# Fitting a nanobody to a charged helix and its neighbouring strand

A protein surface rich in lysine, aspartate and glutamate poses a problem of hydration. A binder must displace water from charged groups, offer something in return, and find nonpolar surface among them. The site considered here, a helix and an adjacent strand, belongs to a CRISPR-associated protein from Fusobacteriales, of which the sequence may represent one domain.

Target: MKHKVIVFLSHDLDDIQKNELKVKYGVEEIIFLPEDLQKIWSNVFCDENYVKDLEKLKIFMNNNLKEKDCIIAQGNWGYVYTLVTEAKKNGFIPLYGFSYRDGEDKIVNGEKVRISKFKHVKFMEY

Starting nanobody: QVQLQESGGGLVQAGGSLRLSCAASAAIFRNNDMGWYRQAPGKERAAAAAASTGGDTVAADSVKGRFTISRDNAKNTVYLQMNSLKPEDTAVYYCAAWDSRRLTVDYWGQGTQVTVSS

The two are predicted to dock like this:
């Protein structure tokens, strides 16, 4: 069965993440958000559009996926919660990337600072 | 010209091991993620393991801990080491390659039969 994934992220997937989706979830197609929806996901504001914008994301998800298709959702907790709940209701598999924080010391403007980076480990189901 | 060529299939008893090999052209090997798909009787072809050009690997949960994929850059060859084989591993195994930016397979091998007897 050829499955799809919608990516609700503010960053791109790397090759390791893509191959994990292929091998573990049978994903053969990645659906990225259209520009207008990507802006919503990347810049959630607590204003009068909060609910309306979330509904646009839900409609997009429901119109583009079938049972056993996936979403990856990381971002605003309220939006993630609602999308995950809707995904489960429709038989989609909601995923998040499990990462470890990997710290590194660097010199910035002549001062030593601790820079945090994240290293992907695997996808987890919500 | 043959772009991907599998070898190493055959008949093996349950609990046994096999190593599949996939020889690729230098251009395909250098520029693509590679992996192994399998198609069991009556089932759709599905990915079993993948290796990125950078050497990172992943395996399907059904074979995790038993199958190991590796890439040999000197020989432009991808291997699938299959240990603790079970009858349900019986399938045609296909070498595959795809652009690291996409998931759709661009190159398929002809397939090699693996049969695991009880």
């Amino acid at each position: 069965m050829k499955h799809k994934v919608i990516v609700f992220l503010s960053h791109d997937l790397d090759d390791i993440q893509k191959n994990e989706l292929k091998v573990k979830y049978g994903v053969e197609e990645i659906i990225f958000l259209p520009e207008d929806l990507q802006k919503i996901w990347s810049n959630v504001f607590c204003d009068e559009n909060y609910v309306k914008d979330l509904e646009k994301l839900k409609i997009f998800m429901n119109n583009n996926l079938k049972e056993k298709d996936c979403i990856i959702a990381q971002g605003n907790w309220g939006y993630v919660y609602t999308l995950v709940t809707e995904a489960k209701k429709n038989g989609f598999i909601p995923l998040y990337g499990f990462s470890y924080r990997d710290g590194e010391d660097k010199i910035v403007n002549g001062e030593k600072v601790r820079i945090s980076k994240f290293k992907h480990v695997k996808f987890m189901e919500y | 010209q043959v772009q991907l060529q599998e070898s190493g299939g055959g008949l093996v008893q349950a609990g046994g091991s096999l190593r599949l090999s996939c020889a690729a052209s230098a251009a395909i090997f250098r520029n693509n993620d590679m992996g192994w798909y399998r198609q069991a009787p009556g089932k759709e072809r599905a990915a079993a393991a993948a290796a990125s050009t950078g050497g990172d690997t992943v395996a399907a949960d059904s074979v995790k801990g038993r199958f190991t994929i590796s890439r040999d850059n000197a020989k432009n060859t991808v291997y699938l080491q299959m240990n603790s084989l079970k009858p349900e591993d019986t399938a045609v195994y296909y070498c595959a390659a795809w652009d690291s930016r996409r998931l759709t397979v661009d190159y398929w091998g002809q397939g090699t039969q693996v049969t695991v007897s009880s």

Residues are numbered sequentially along each chain, not by an antibody scheme. All structures and outcomes are model predictions, untested by experiment.

In the starting complex, the nanobody's framework and all three binding loops (CDR1 to CDR3) met the target. Each variant was made from, and compared with, the best design so far, called the baseline.

## 1. D33E and V105A

The model suggested that D33E with V105A left affinity about where it was. In CDR1, Glu33 kept the hydrogen bond that Asp33 made to target Asn19. It also leaned against target Asp15, but the two negative charges remained close. In CDR3, alanine, like valine, only grazed target Lys22 and Glu28. Neither replacement was kept.

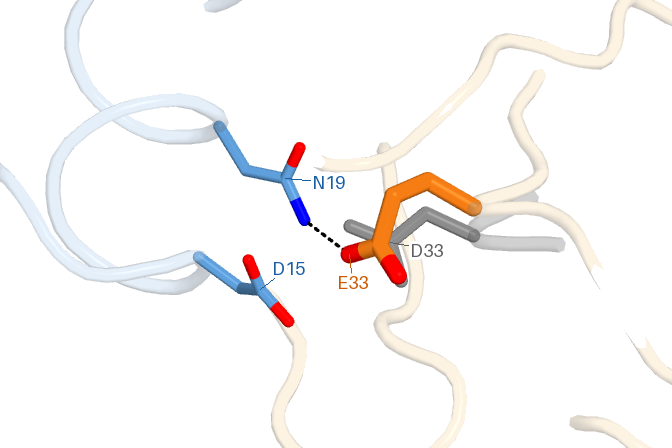
D33E beside target Asp15 and Asn19, with the old side chain gray, the new one orange and target residues blue. Only one of the repeated predictions is pictured each time, with dashes for its possible hydrogen bonds; the text counts only contacts that most of the models share.

## 2. V58F, S100D, R101Q and T104M

Versus the baseline, the variant with V58F, S100D, R101Q and T104M was predicted to be a far weaker binder. In CDR2, Phe58 still covered target Asn19, Glu20 and Val23, exchanging Lys24 for Ile16. In CDR3, Asp100 put a negative charge near target Asp15, while Gln101 and Met104 lost hydrogen bonds to target Lys18 and Glu28, respectively. Repulsion and lost bonds may both have contributed.

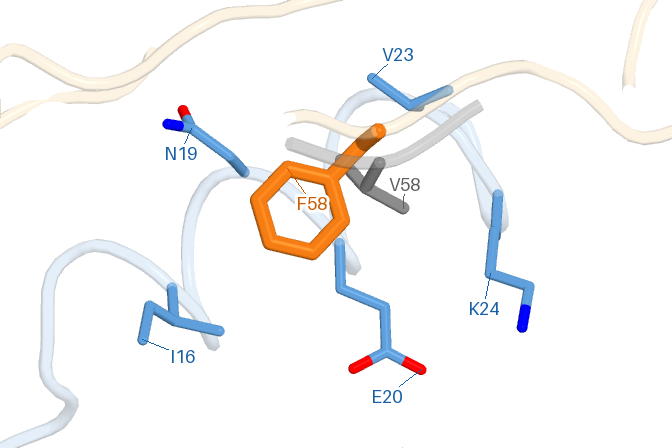
V58F with target Ile16, Asn19, Glu20, Val23 and Lys24.

## 3. V105R

V105R loosened the binder's predicted hold on the target. Where valine had made only glancing contact, arginine formed a salt bridge with target Glu28, but framework Ala47 lost its contact with target Lys22. An exposed ion pair competes with water, and this one perhaps earned too little to offset the disturbed packing.

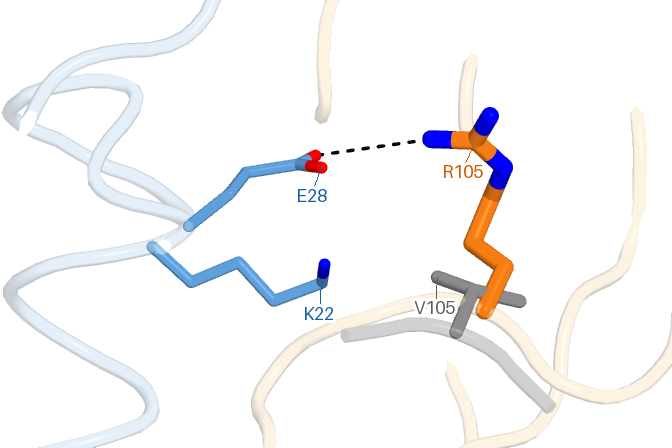
V105R near target Lys22 and Glu28.

## 4. D56E, R101Q, L103G and V105A

The model suggested that D56E, R101Q, L103G and V105A together left affinity far lower, and it could not place the variant reliably. In the baseline, Leu103 of CDR3 nestled among target Lys18, Lys22, Val27, Glu28 and Ile30, while Asp56 of CDR2 touched target Ile16. Glycine has no side chain to fill the leucine's space, making L103G a plausible but unproven cause.

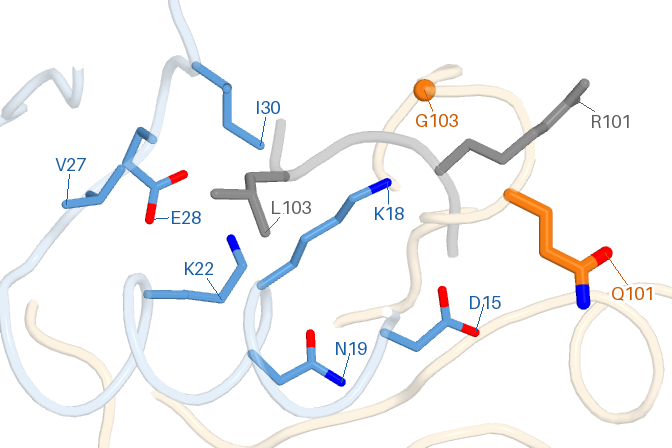
L103G and R101Q overlaid on the baseline pose, near target Lys18, Lys22, Val27 and Ile30.

## 5. D56E, S100A, R101P and L103A

The variant carrying D56E, S100A, R101P and L103A was probably a much weaker binder than the baseline. No dependable complex emerged. Alanine would preserve little of Leu103's nonpolar contact, and proline could distort the backbone through which Arg101 had hydrogen-bonded to target Lys18.

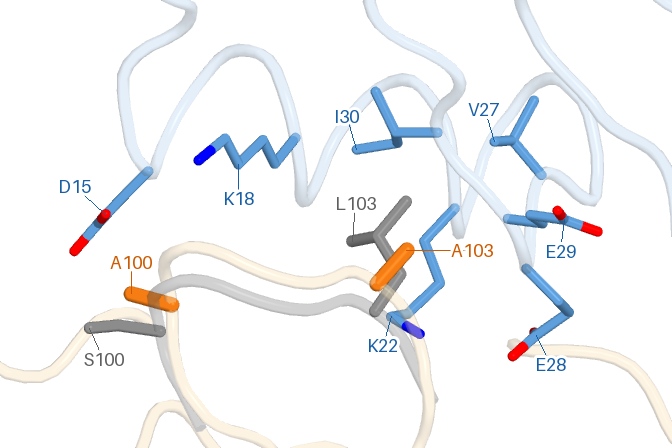
L103A and S100A with target Asp15, Lys18, Lys22, Val27 and Ile30.

## 6. S52R, A59I, S100K and L103R

S52R, A59I, S100K and L103R left the modelled hold far looser, with the binding position uncertain. Binder Ser52, Ala59 and Ser100 had only brushed the helix, and each became bulkier. Arginine at 103 would also bring positive charge between target Lys18 and Lys22, where leucine could lie along their hydrocarbon stems without repulsion.

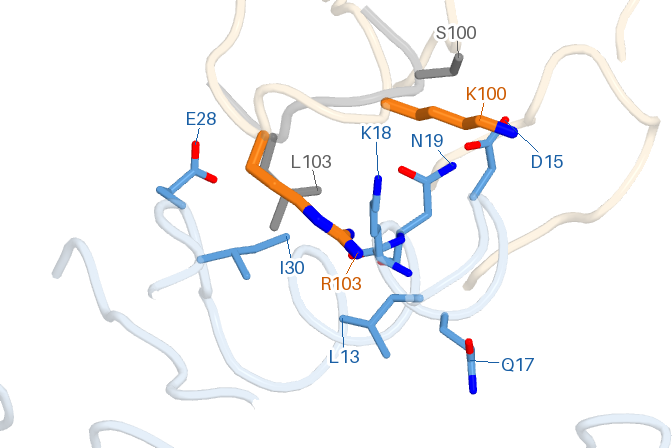
L103R and S100K overlaid on the baseline pose, near target Asp15, Lys18, Glu28 and Ile30.

## 7. T104D

The model suggested that T104D left affinity essentially unchanged. Thr104 in CDR3 had hydrogen-bonded to the backbone of target Glu28, whereas aspartate scarcely reached that residue. The bond therefore seemed to contribute little. The baseline retained threonine.

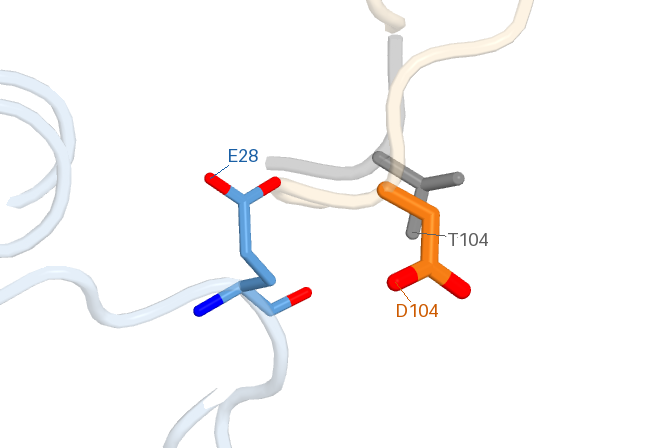
T104D beside target Glu28.

## 8. S52Y and T104N

Against the baseline, the S52Y and T104N variant was predicted to bind far more weakly, and its orientation was unresolved. Ser52 in CDR2 had sat at the edge of contact with target Asp15 and Asn19, where a tyrosine ring might not fit. Since position 104 had tolerated the similarly shaped aspartate, S52Y was the likelier cause.

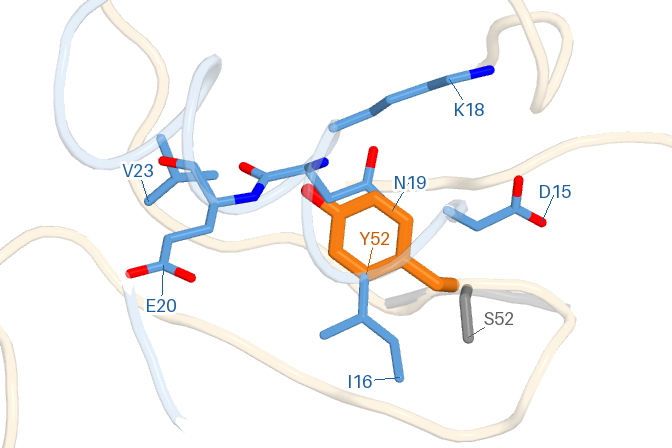
S52Y overlaid on the baseline pose, near target Asp15, Ile16 and Asn19.

## 9. A50L, D56N, S100P and L103Y

A50L, D56N, S100P and L103Y greatly loosened the predicted hold, leaving no trustworthy binding geometry. Ala50 in CDR2 had already rested against target Asn19, so leucine might have crowded the helix. Proline would constrain CDR3, and tyrosine might have overfilled the space around Leu103. These effects could not be separated.

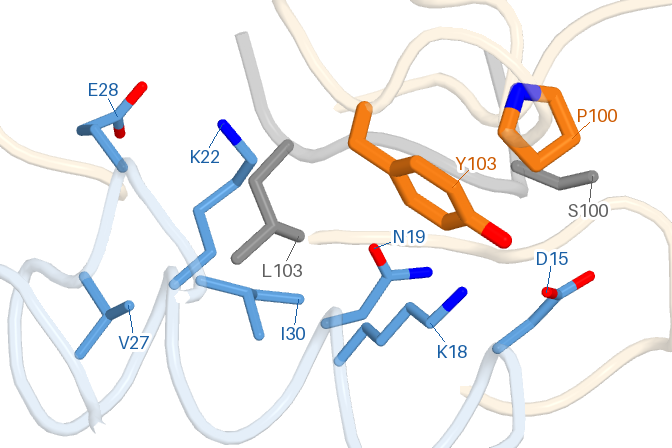
L103Y and S100P overlaid on the baseline pose, near target Lys18, Lys22, Val27 and Ile30.

## 10. A51T, D56V, V58Y and L103V

The model suggested that A51T, D56V, V58Y and L103V left affinity much lower, and it settled on no credible arrangement. The first three altered CDR2 where it faced the target helix from Ile16 to Lys24. Valine at 103 remained nonpolar, but it is shorter than leucine and branches nearer the backbone, so it might not have reached target Val27 and Ile30.

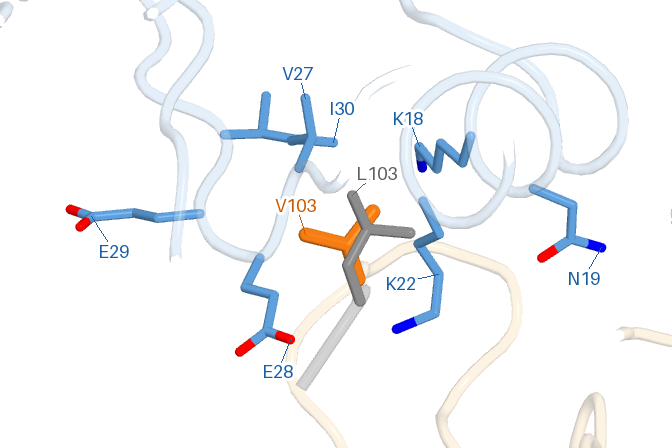
L103V with target Lys18, Lys22, Val27, Glu28 and Ile30.

## 11. W98E and T104R

The W98E and T104R variant was probably a far weaker binder than the baseline, and could not be positioned with confidence. Trp98 in CDR3 had lain against target Asn19 and Lys22 and hydrogen-bonded to Asn19. Glutamate might attract the lysine but could not replace a broad ring surface. Arg104 may also have contributed to the loss.

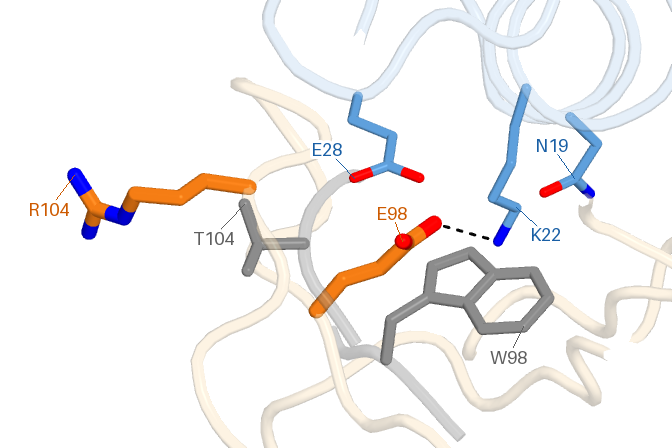
W98E and T104R with target Asn19, Lys22 and Glu28.

## 12. V58Y

V58Y tightened the predicted hold, and this variant became the baseline. Tyr58 covered target Asn19, Glu20 and Val23, as valine had. Its large ring and polar hydroxyl plausibly suited this partly polar stretch of helix.

Neighbouring contacts shifted too. Framework Tyr37 settled against target Glu28, and like-charge encounters disappeared between binder Lys64 and target Lys24 and between binder Asp33 and target Asp15. However, Asp33 lost its bond to target Asn19, and binder Asp56 now pressed against Asp15. The result implied that variant 10 had suffered from its other replacements, or from the combination.

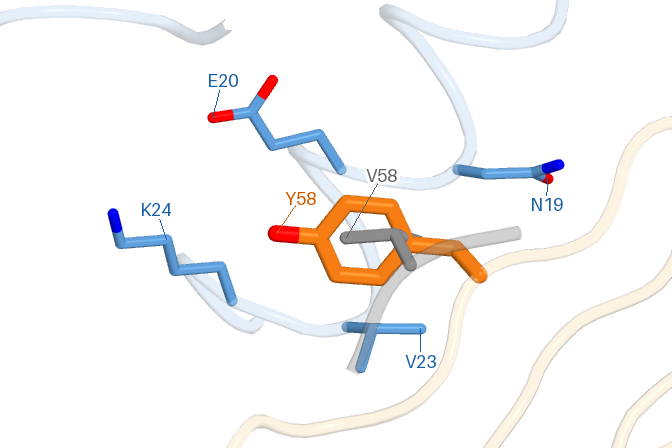
V58Y with target Asn19, Glu20, Val23 and Lys24.

## 13. Y58K

The model suggested that Y58K left affinity far lower, with no reliable placement on the target. Lysine might have paired with target Glu20, but a flexible, charged chain was probably a poor substitute for the ring covering Asn19 and Val23.

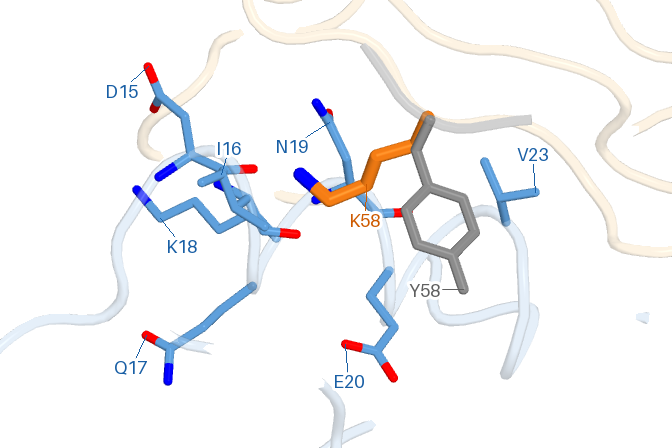
Y58K overlaid on the baseline pose, near target Asn19, Glu20 and Val23.

## 14. N32H and D56S

Versus the baseline, the N32H and D56S variant was probably the stronger binder, and both replacements were carried forward. Ser56 gave up contact with target Asp15 and Ile16, but removed the negative charge beside Asp15 and kept the backbone hydrogen bond to target Asn19. Binder Thr104 lost its hydrogen bonding to target Glu28.

Relief of repulsion was a reasonable explanation for the gain. Neither asparagine nor histidine at CDR1 position 32 touched the target consistently, although an indirect effect could not be excluded.

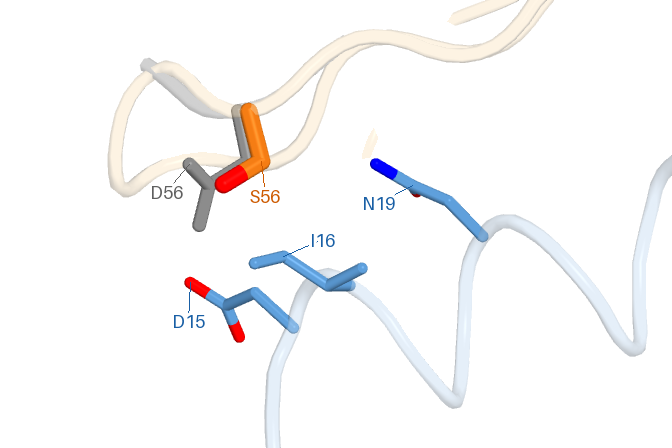
D56S with target Asp15, Ile16 and Asn19.

## 15. S52G, S56K, A59L and S100V

S52G, S56K, A59L and S100V left the predicted hold much looser. In the current baseline, Ser52 hydrogen-bonded to target Asp15, and the backbones of Ser56 and Ser100 bonded to target Asn19 and Lys18, respectively. All these bonds vanished, as did binder Arg101's contact with target Phe32. Lys56 formed no salt bridge with Asp15 in compensation, and Leu59 remained marginal to the interface.

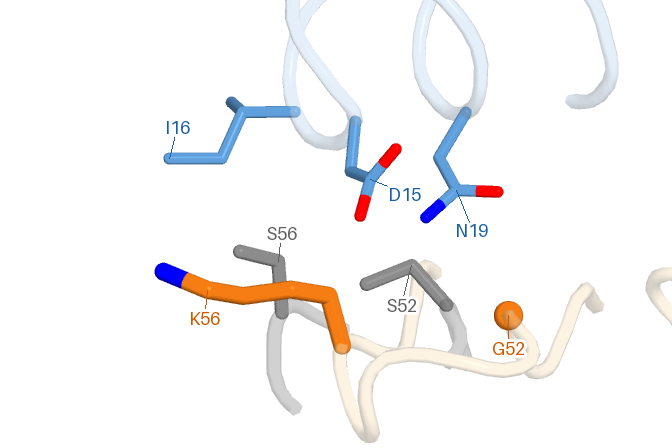
S56K and S52G with target Asp15, Ile16 and Asn19.

## 16. S52P and Y58I

The model suggested that S52P with Y58I lowered affinity sharply. Pro52 touched target Asn19 but lacked the hydroxyl to bond with Asp15. Ile58 still met the helix, reaching target Ile16 instead of Lys24.

Binder Asp33 and Trp98 regained bonds to Asn19, but Asp33 again approached Asp15's negative charge. Ser56 lost its bond to Asn19, and in CDR3, Arg101 and Arg102 lost their contacts with target Phe32 and Ile30. The interface seemed to have shifted well beyond the replaced residues.

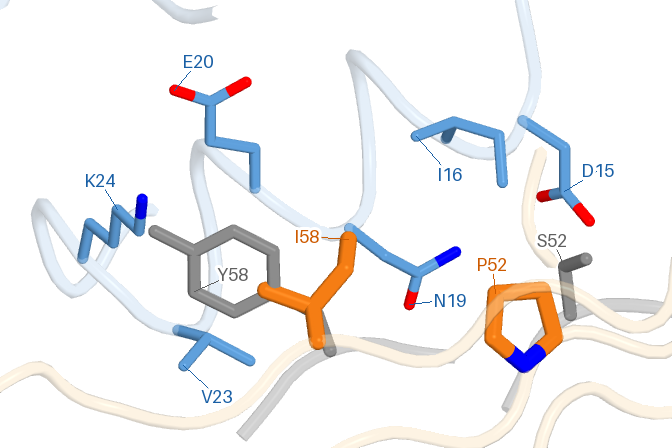
Y58I and S52P with target Asp15, Ile16, Asn19, Glu20, Val23 and Lys24.

## 17. A50R and R101Y

The A50R and R101Y variant was predicted to be a far weaker binder than the baseline, with no well-defined complex. Ala50 had lain just off target Asn19, Lys22 and Val23, where arginine might introduce both crowding and repulsion. Tyrosine could in principle replace Arg101 against target Phe32, but its own effect remained unknown.

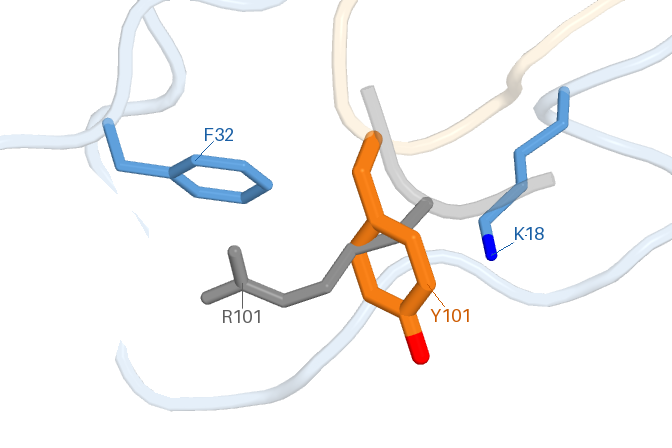
R101Y overlaid on the baseline pose, near target Lys18 and Phe32.

## 18. D33S, S100T, R102Y and V105I

D33S, S100T, R102Y and V105I tightened the modelled hold, and all four were kept. Tyr102 preserved the backbone-to-backbone hydrogen bond with target Ile30 and added contact with target Phe32. Thr100 retained the backbone bond to target Lys18, and Ile105 rested against target Glu28, as valine had in this baseline.

Ser33 gave up a salt bridge that Asp33 had been making with target Lys22. Binder Tyr37 lost its bond to Glu28, and Leu103 its packing against Lys22. The new aromatic contact may have outweighed these losses, but no replacement was tested alone.

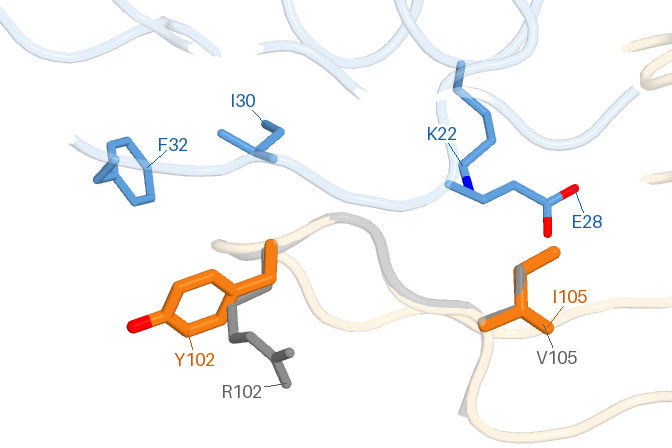
R102Y and V105I with target Lys22, Glu28, Ile30 and Phe32.

## What the target favored

The best design combined N32H, D33S, D56S, V58Y, S100T, R102Y and V105I. It was predicted to bind far more strongly than the starting nanobody, through a confidently modelled interface.

Final nanobody: QVQLQESGGGLVQAGGSLRLSCAASAAIFRNHSMGWYRQAPGKERAAAAAASTGGSTYAADSVKGRFTISRDNAKNTVYLQMNSLKPEDTAVYYCAAWDTRYLTIDYWGQGTQVTVSS

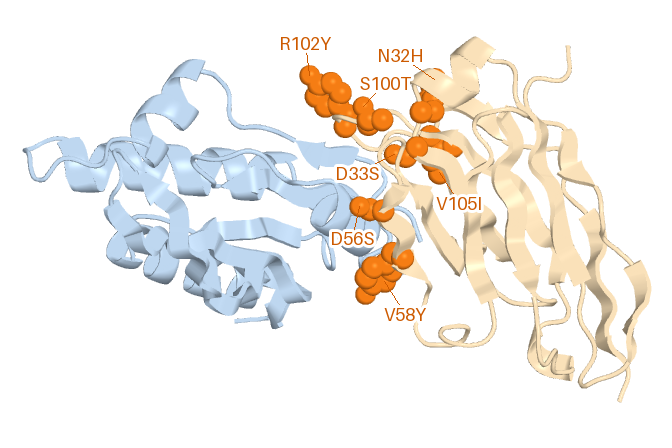
The final complex, with the target pale blue, the binder pale orange and side chains that differ from the start as orange spheres.

Along the helix, the predictions favored tyrosine at binder position 58, spanning target Asn19, Glu20, Val23 and Lys24, the only gain traced to a single replacement. Nearby they favored small residues: Ala50 against target Asn19, Ser52 bonding to Asp15, and an uncharged Ser56. Trp98 supplied a broad surface against target Lys22.

Toward the strand, they favored CDR3 backbone hydrogen bonds supported by nonpolar contact. Binder Thr100, Tyr102 and Leu103 bonded to target Lys18, Ile30 and Lys22, respectively. Arg101 and Tyr102 met target Phe32, Ile105 met Glu28, and Leu103 lay against Lys18 and Ile30. Every variant lacking that leucine fared far worse, though each carried other replacements.

The predictions argued against lysine at 58 and arginine at 105 and, less directly, against bulk at 50 or 52, loss of Trp98, and acidic side chains near target Asp15. Despite the site's many charges, they favored close fit and hydrogen bonding over added ion pairs.